Researcher: An aspartate juts from a target loop, ringed by arginines from our nanobody binder. The target is an arrestin-like N-terminal domain-containing protein from unclassified Planctomycetota.

Target sequence: MAKLGIELNGNKTVFAPGEPVEGRIEWHLDANPTALELSLLWYTSGKGTRDVGLCGTHRVEHPGSFGSDNFRFTLPPGPYSFSGRLISLIWTLELTSTPGDETVRQEIVLSPTGKEITLPAISPMPSGQDEPS

Starting binder: EVQLQESGGGLVQAGGSLRLSCAASGSIKGFLRVGWYRQAPGKQREVVAVIKLGGSTSYVDSVKGRFTISRDNAKNTVYLQMNSLKPEDTAVYYCNVRLIGRPYRREWGKGTLVTVSS

Predicted complex (target, then binder):
Amino acid sequence: MAKLGIELNGNKTVFAPGEPVEGRIEWHLDANPTALELSLLWYTSGKGTRDVGLCGTHRVEHPGSFGSDNFRFTLPPGPYSFSGRLISLIWTLELTSTPGDETVRQEIVLSPTGKEITLPAISPMPSGQDEPS
Amino acid sequence: EVQLQESGGGLVQAGGSLRLSCAASGSIKGFLRVGWYRQAPGKQREVVAVIKLGGSTSYVDSVKGRFTISRDNAKNTVYLQMNSLKPEDTAVYYCNVRLIGRPYRREWGKGTLVTVSS
Repeated sequence: MAKLGIELNGNKTVFAPGEPVEGRIEWHLDANPTALELSLLWYTSGKGTRDVGLCGTHRVEHPGSFGSDNFRFTLPPGPYSFSGRLISLIWTLELTSTPGDETVRQEIVLSPTGKEITLPAISPMPSGQDEPS
Repeated sequence: EVQLQESGGGLVQAGGSLRLSCAASGSIKGFLRVGWYRQAPGKQREVVAVIKLGGSTSYVDSVKGRFTISRDNAKNTVYLQMNSLKPEDTAVYYCNVRLIGRPYRREWGKGTLVTVSS
């Protein structure tokens, strides 16, 4: 019963540029992995070609079958998170074990103000009311 | 959807070299992890080599120093260079990719046979 976990300090999930993303990873695995790797990355989701940026990596060599470790990343100036109907830009932390296939993810938001940005929806259908913001 | 096509297998004498290729039908920028696996007759499939998005690699001990995994994003291709081949390396070799997204996706190639004669 393998388990991986990511725990953000203060359960903070929304960040401004330059803010630290700090927390703790924890693991309880059935066997000793060679390594654990926590990656901070962004990707686009939606129509068209997926784009990805890797922004930081925290690696624990020979971690044993259980434990925890602290991490700290500094967020770059961009790109900013956004949610659109056709495409979204999503920041995530991803923790993986090697050689196994165990993985866990924690999404975060990078925005200019430290608050989430939502793009206006495109509403092709309903006769109902379009909502102003 | 990404399709994977492996090539480069064949018959080689011990001590020889082969280069396997895994060509993707689209961009490999979103490949978080690409692995080469192998399955010998009567054995379970085992991991051989892995390369991650950031370029870090890992290898099973029996191939360290002899095999090198690499990726070429411009050609949308992942390679396994196999040197100093031994009869124990005889197997069907598969590539496998893990794609970032919601949901998490994995794709396997169909495999390519490598036979190493003594």

Modeller: The structures are modelled, so read every effect on binding as a prediction, not a measurement. Each trial is compared with the reference, the best design so far.

Researcher: Take R98K, Y104D and R106G in CDR3. Both arginines form salt bridges with target D101, while Y104 rests against target T103 and R105. Is my colleague right to expect poorer binding?

Modeller: Yes, predicted binding falls. Binder K98 only grazes target D101, and D104 and G106 make no lasting contact. Losing the salt bridges probably hurts, though no substitution is isolated.

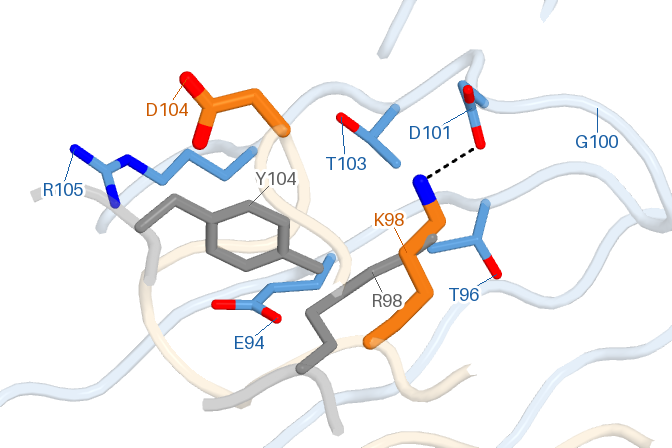
R98K and Y104D near target D101, T103 and R105, with old side chains gray, new ones orange and target residues blue. Only one of the repeated predictions is pictured each time, with dashes for its possible hydrogen bonds; the text goes by what most predictions agree on, which may be fewer bonds.

Researcher: Binder I100 lies against target L41, Y43 and R50. True or false: I100V would boost affinity.

Modeller: False; predicted affinity goes down. Valine keeps a backbone hydrogen bond to target R50 but trades packing there for target V52. The shorter side chain may fill this patch less well.

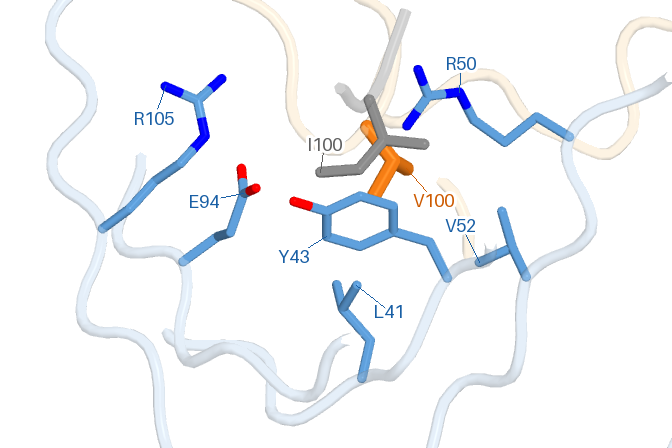
I100V beside target L41, Y43, R50 and V52.

Researcher: Y104H alone replaces the binder tyrosine on target T103 and R105. Tell me plainly whether it helps or harms.

Modeller: It helps predicted binding greatly and becomes the reference. Histidine packs against and hydrogen-bonds to target E94 and R105. A smaller ring that can donate and accept hydrogen bonds plausibly suits this charged pair.

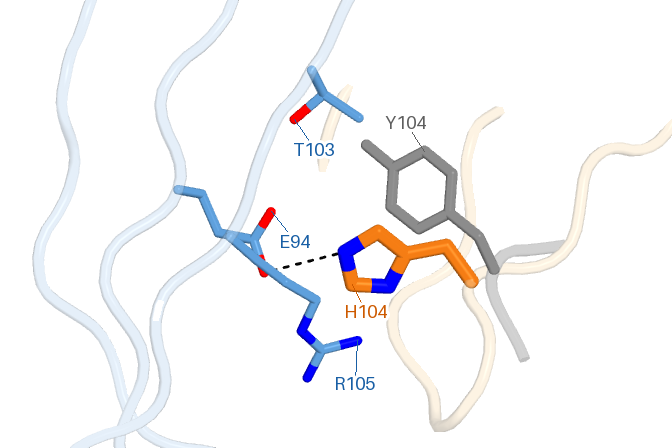
Y104H beside target E94, T103 and R105.

Researcher: H104D replaces that histidine at target E94 and R105. My colleague expects weaker binding. Your opinion?

Modeller: It is predicted to bind more strongly, and becomes the reference. Aspartate forms a salt bridge with target R105, apparently outweighing repulsion from nearby E94. Elsewhere, binder V50 meets target P99 and binder S56 hydrogen-bonds to target R59. The same aspartate made no lasting contact in the first trial, so context seems to matter.

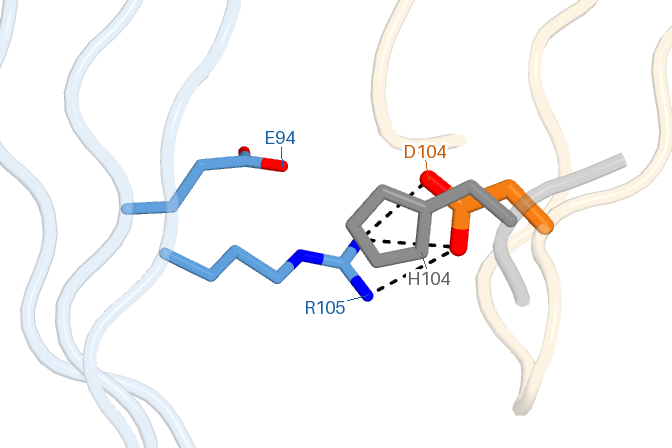
H104D beside target E94 and R105.

Researcher: Binder P103 has no stable contact with the target. True or false: P103K would raise affinity.

Modeller: False; computed affinity drops sharply. Lysine finds no partner either, and the new contacts with target P99 and R59 disappear. Proline may help shape CDR3, but local contacts do not explain the loss.

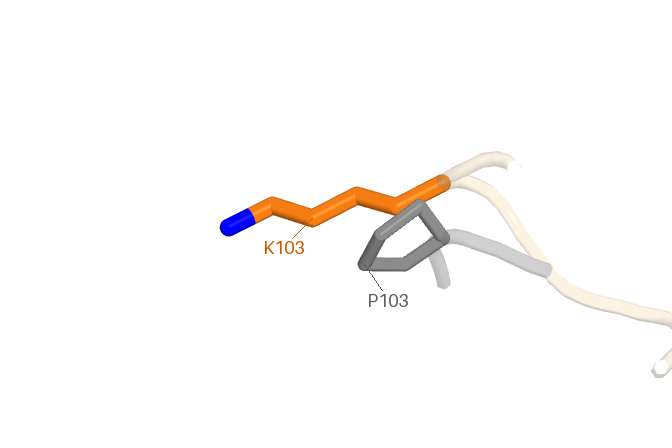
P103K, with no target residue close enough to draw.

Researcher: In this reference, binder I100 touches target Y43, R50 and R105. Does I100V help or harm here?

Modeller: It harms predicted binding badly. Valine sits against target L41 and Y43 and keeps the backbone bond to R50, but again loses packing there. Isoleucine's extra carbon seems to supply useful reach.

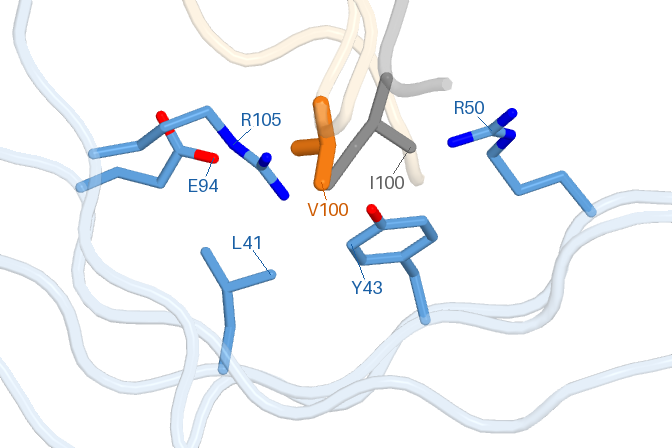
I100V among target L41, Y43, R50 and R105.

Researcher: Consider R33Y, L99V and G101S. Binder R33, in CDR1, pairs with target D101 and hydrogen-bonds to the backbone of P99 and G100. Binder L99 touches target R50, and binder G101 skims target Y43 and R105. Is binding poorer, as my colleague thinks?

Modeller: Yes, in the prediction. Tyrosine gives up the loop to hydrogen-bond with target E94, while valine and serine keep their predecessors' contacts. Releasing the loop is the likeliest cause, though the substitutions are not separated.

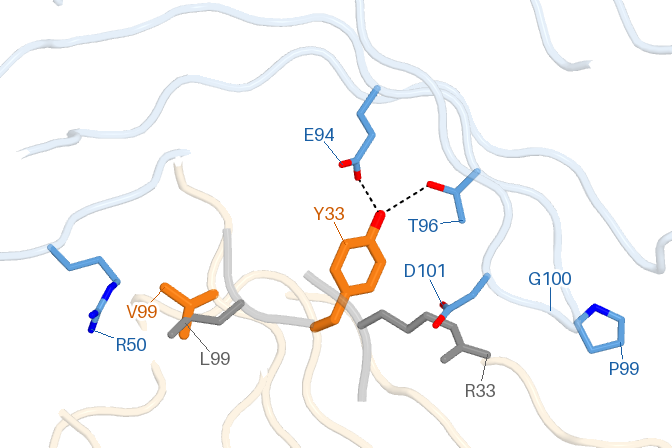
R33Y and L99V near target R50, E94, P99, G100 and D101.

Researcher: Binder L32 only brushes target L41, E94 and R105. True or false: L32D would boost affinity.

Modeller: False; predicted affinity falls steeply. Aspartate puts negative charge beside target E94, which probably repels it. Unlike binder D104, it gains no compensating salt bridge.

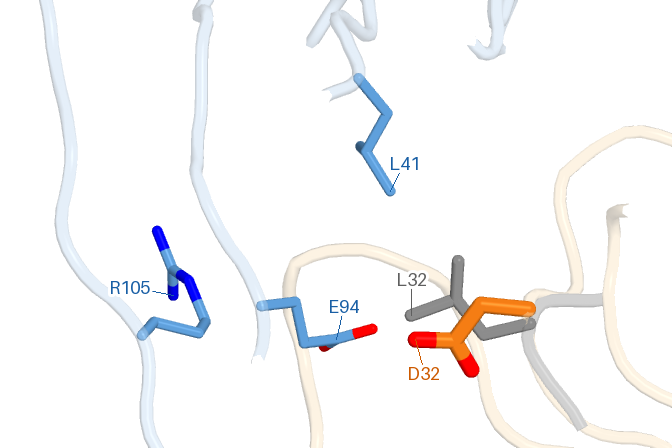
L32D beside target L41, E94 and R105.

Researcher: Binder R98 forms salt bridges with target E94 and D101, close to target R105. Plainly, does R98S help or harm?

Modeller: It harms modelled binding greatly. Serine holds no contact, and the binder shifts on the target. It presumably lacks both the length and the charge to span those acids.

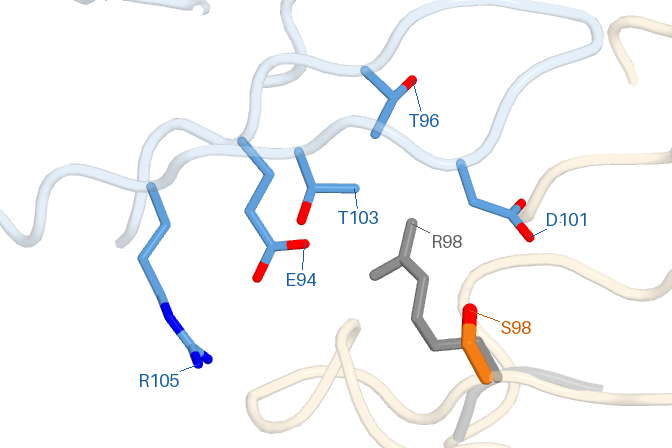
R98S near target E94, D101 and R105.

Researcher: Now G30P, R33Y and L99F. Binder G30 grazes target V52, binder R33 holds the target's P99 to D101 loop, and binder L99 meets target R50. My colleague expects poorer binding. Do you?

Modeller: Yes, it is predicted to be far poorer. Proline skims target R50 and V52, tyrosine hydrogen-bonds to target T96, and phenylalanine has no lasting partner. Binder R98 also loses its salt bridge to target D101. A looser hold on the loop may contribute, but any of the substitutions could be costly.

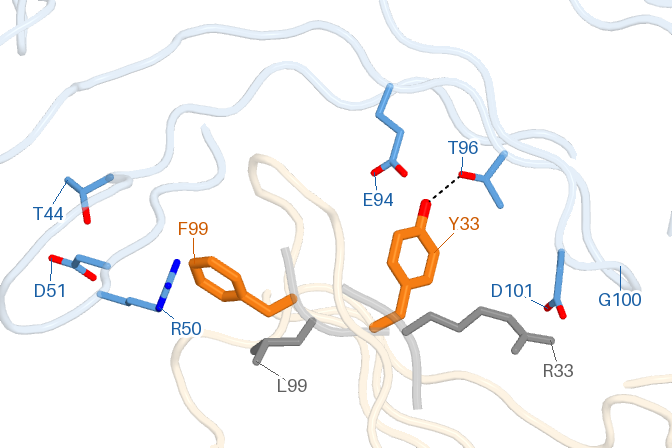
R33Y and L99F near target R50, T96, G100 and D101.

Researcher: Binder R102 lies against target I90 and pairs with target E107. True or false: R102F would improve affinity.

Modeller: False; the prediction is far worse. No reliable binding arrangement emerges, so there are no new contacts to interpret. Lost charge pairing is only a possible explanation.

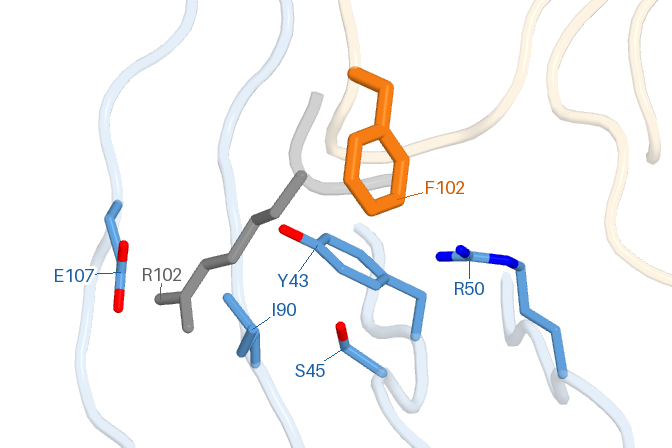
R102F with target Y43, R50, I90 and E107.

Researcher: In CDR2, binder S56 hydrogen-bonds to target E37 and R59. Tell me whether S56D helps or harms.

Modeller: It harms predicted binding severely. Aspartate gains a salt bridge with target R59 but sits near E37. The binder shifts, and its R33 and V47 lose contact with target P99. Here repulsion seems to outweigh the new pairing.

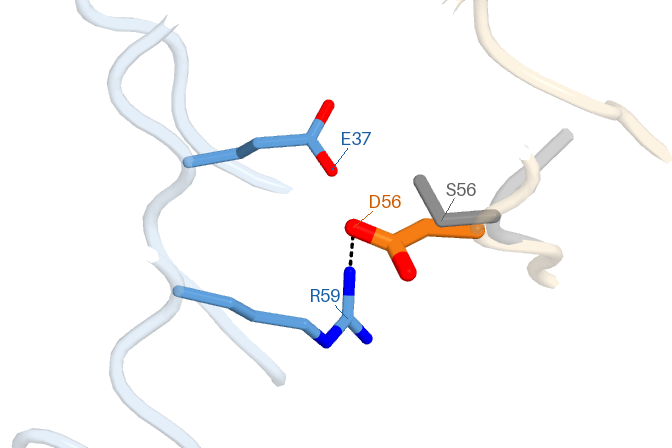
S56D beside target E37 and R59.

Researcher: Consider K52L, G54S and S58D. Binder K52 pairs with target E37 and contacts T96 and T98. Binder G54 grazes target L54, and binder S58 touches target T98 and P99. Is my colleague right to expect weaker binding?

Modeller: No, predicted binding is stronger, and this becomes the reference. Leucine lies across target E37, T96 and T98, and serine hydrogen-bonds to E37. Aspartate hydrogen-bonds to target T34 and T98 while touching P99. A closer CDR2 fit may offset binder R102 losing target I90 and E107, but no single substitution can take the credit.

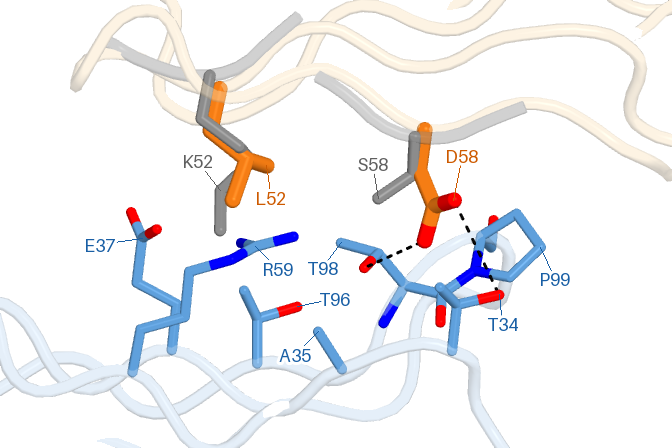
S58D and K52L near target T34, E37, T96, T98 and P99.

Researcher: Binder S54 now hydrogen-bonds to target E37. True or false: S54N would boost affinity.

Modeller: False; expected affinity goes down. Asparagine keeps that bond, but binder L52 and R98 lose target T96, and binder R33 loses its salt bridge to target D101. The larger side chain may nudge the interface out of place.

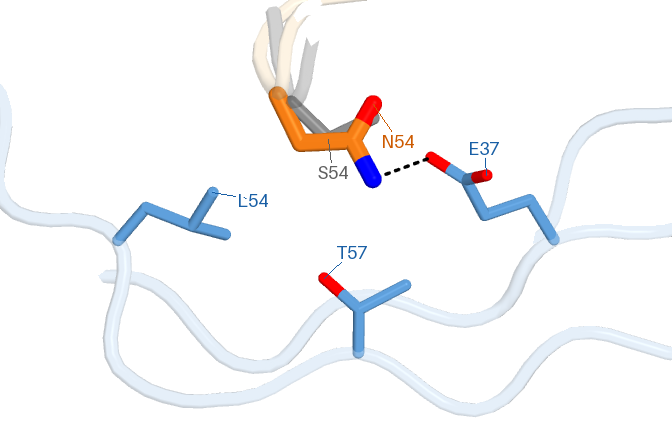
S54N beside target E37, L54 and T57.

Researcher: Binder P103 now rests against target R105. Does P103V help or harm?

Modeller: Neither, really; predicted binding is comparable, so the reference stays. Valine makes no lasting contact, while binder R98 regains a salt bridge with target E94, perhaps compensating. Proline itself seems dispensable here, although lysine fared badly in an earlier reference.

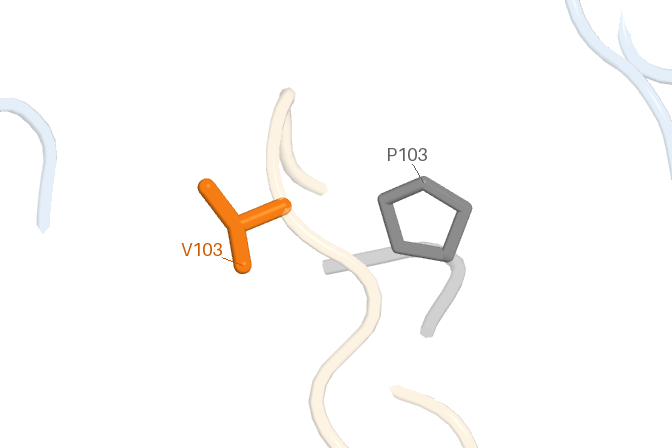
P103V, with the old binder laid onto the new pose and no target residue close enough to draw.

Researcher: Take L32E, R33F and S54G. Binder L32 touches target E94, binder R33 holds the target's D101 loop, and binder S54 bonds to target E37. My colleague expects poorer binding. Do you agree?

Modeller: Yes, predicted binding is far poorer, and the binder sits differently. Glutamate hydrogen-bonds to target N70, phenylalanine grazes target S68, and glycine has no stable contact. Removing polar anchors while adding an acid where target E94 lay probably disfavors the original site.

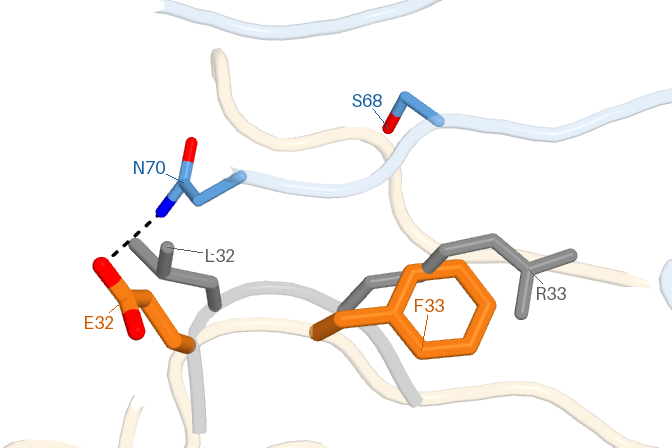
R33F and L32E near target S68 and N70, with the old binder laid onto the new pose.

Researcher: Which design is best overall?

Modeller: The one carrying K52L, G54S, S58D and Y104D, the last reached through histidine. It is predicted to bind far better than the start, with a confidently modelled interface.

Final binder: EVQLQESGGGLVQAGGSLRLSCAASGSIKGFLRVGWYRQAPGKQREVVAVILLSGSTDYVDSVKGRFTISRDNAKNTVYLQMNSLKPEDTAVYYCNVRLIGRPDRREWGKGTLVTVSS

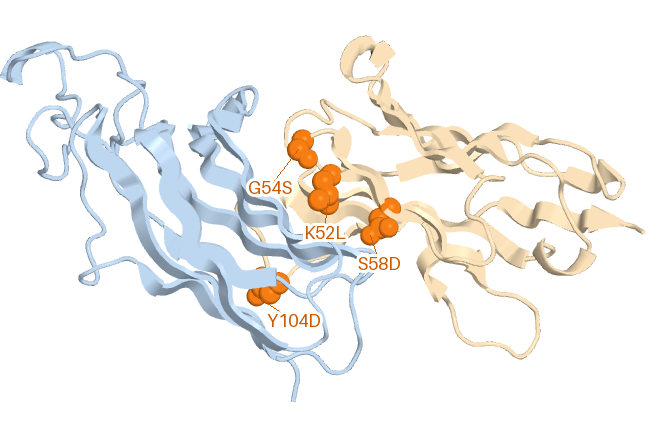
The final complex, with the target pale blue, the binder pale orange and side chains that differ from the start as orange spheres.

Researcher: What does this target want from a binder?

Modeller: The predictions favor arginines at binder positions 33, 98 and 106 around target D101, with R33 also holding that loop's backbone. They favor isoleucine over valine at binder position 100, against target L41, Y43, R50 and V52. In CDR2, they favor L52, S54 and D58 together, with serines 54 and 56 bonding to target E37, and binder V47 and V50 against target P99.

At binder position 104, histidine beats tyrosine and aspartate does better still, although its salt bridge to target R105 is not among the final design's contacts. Binder R102 also lacks a final contact, yet phenylalanine there fares badly, as does lysine at 103.

The predictions argue against aromatics at binder position 33, though these appear only in combinations, and against asparagine at 54. They also disfavor acids at binder positions 32 and 56, where leucine and serine face target E94 and E37 without bringing like charges together.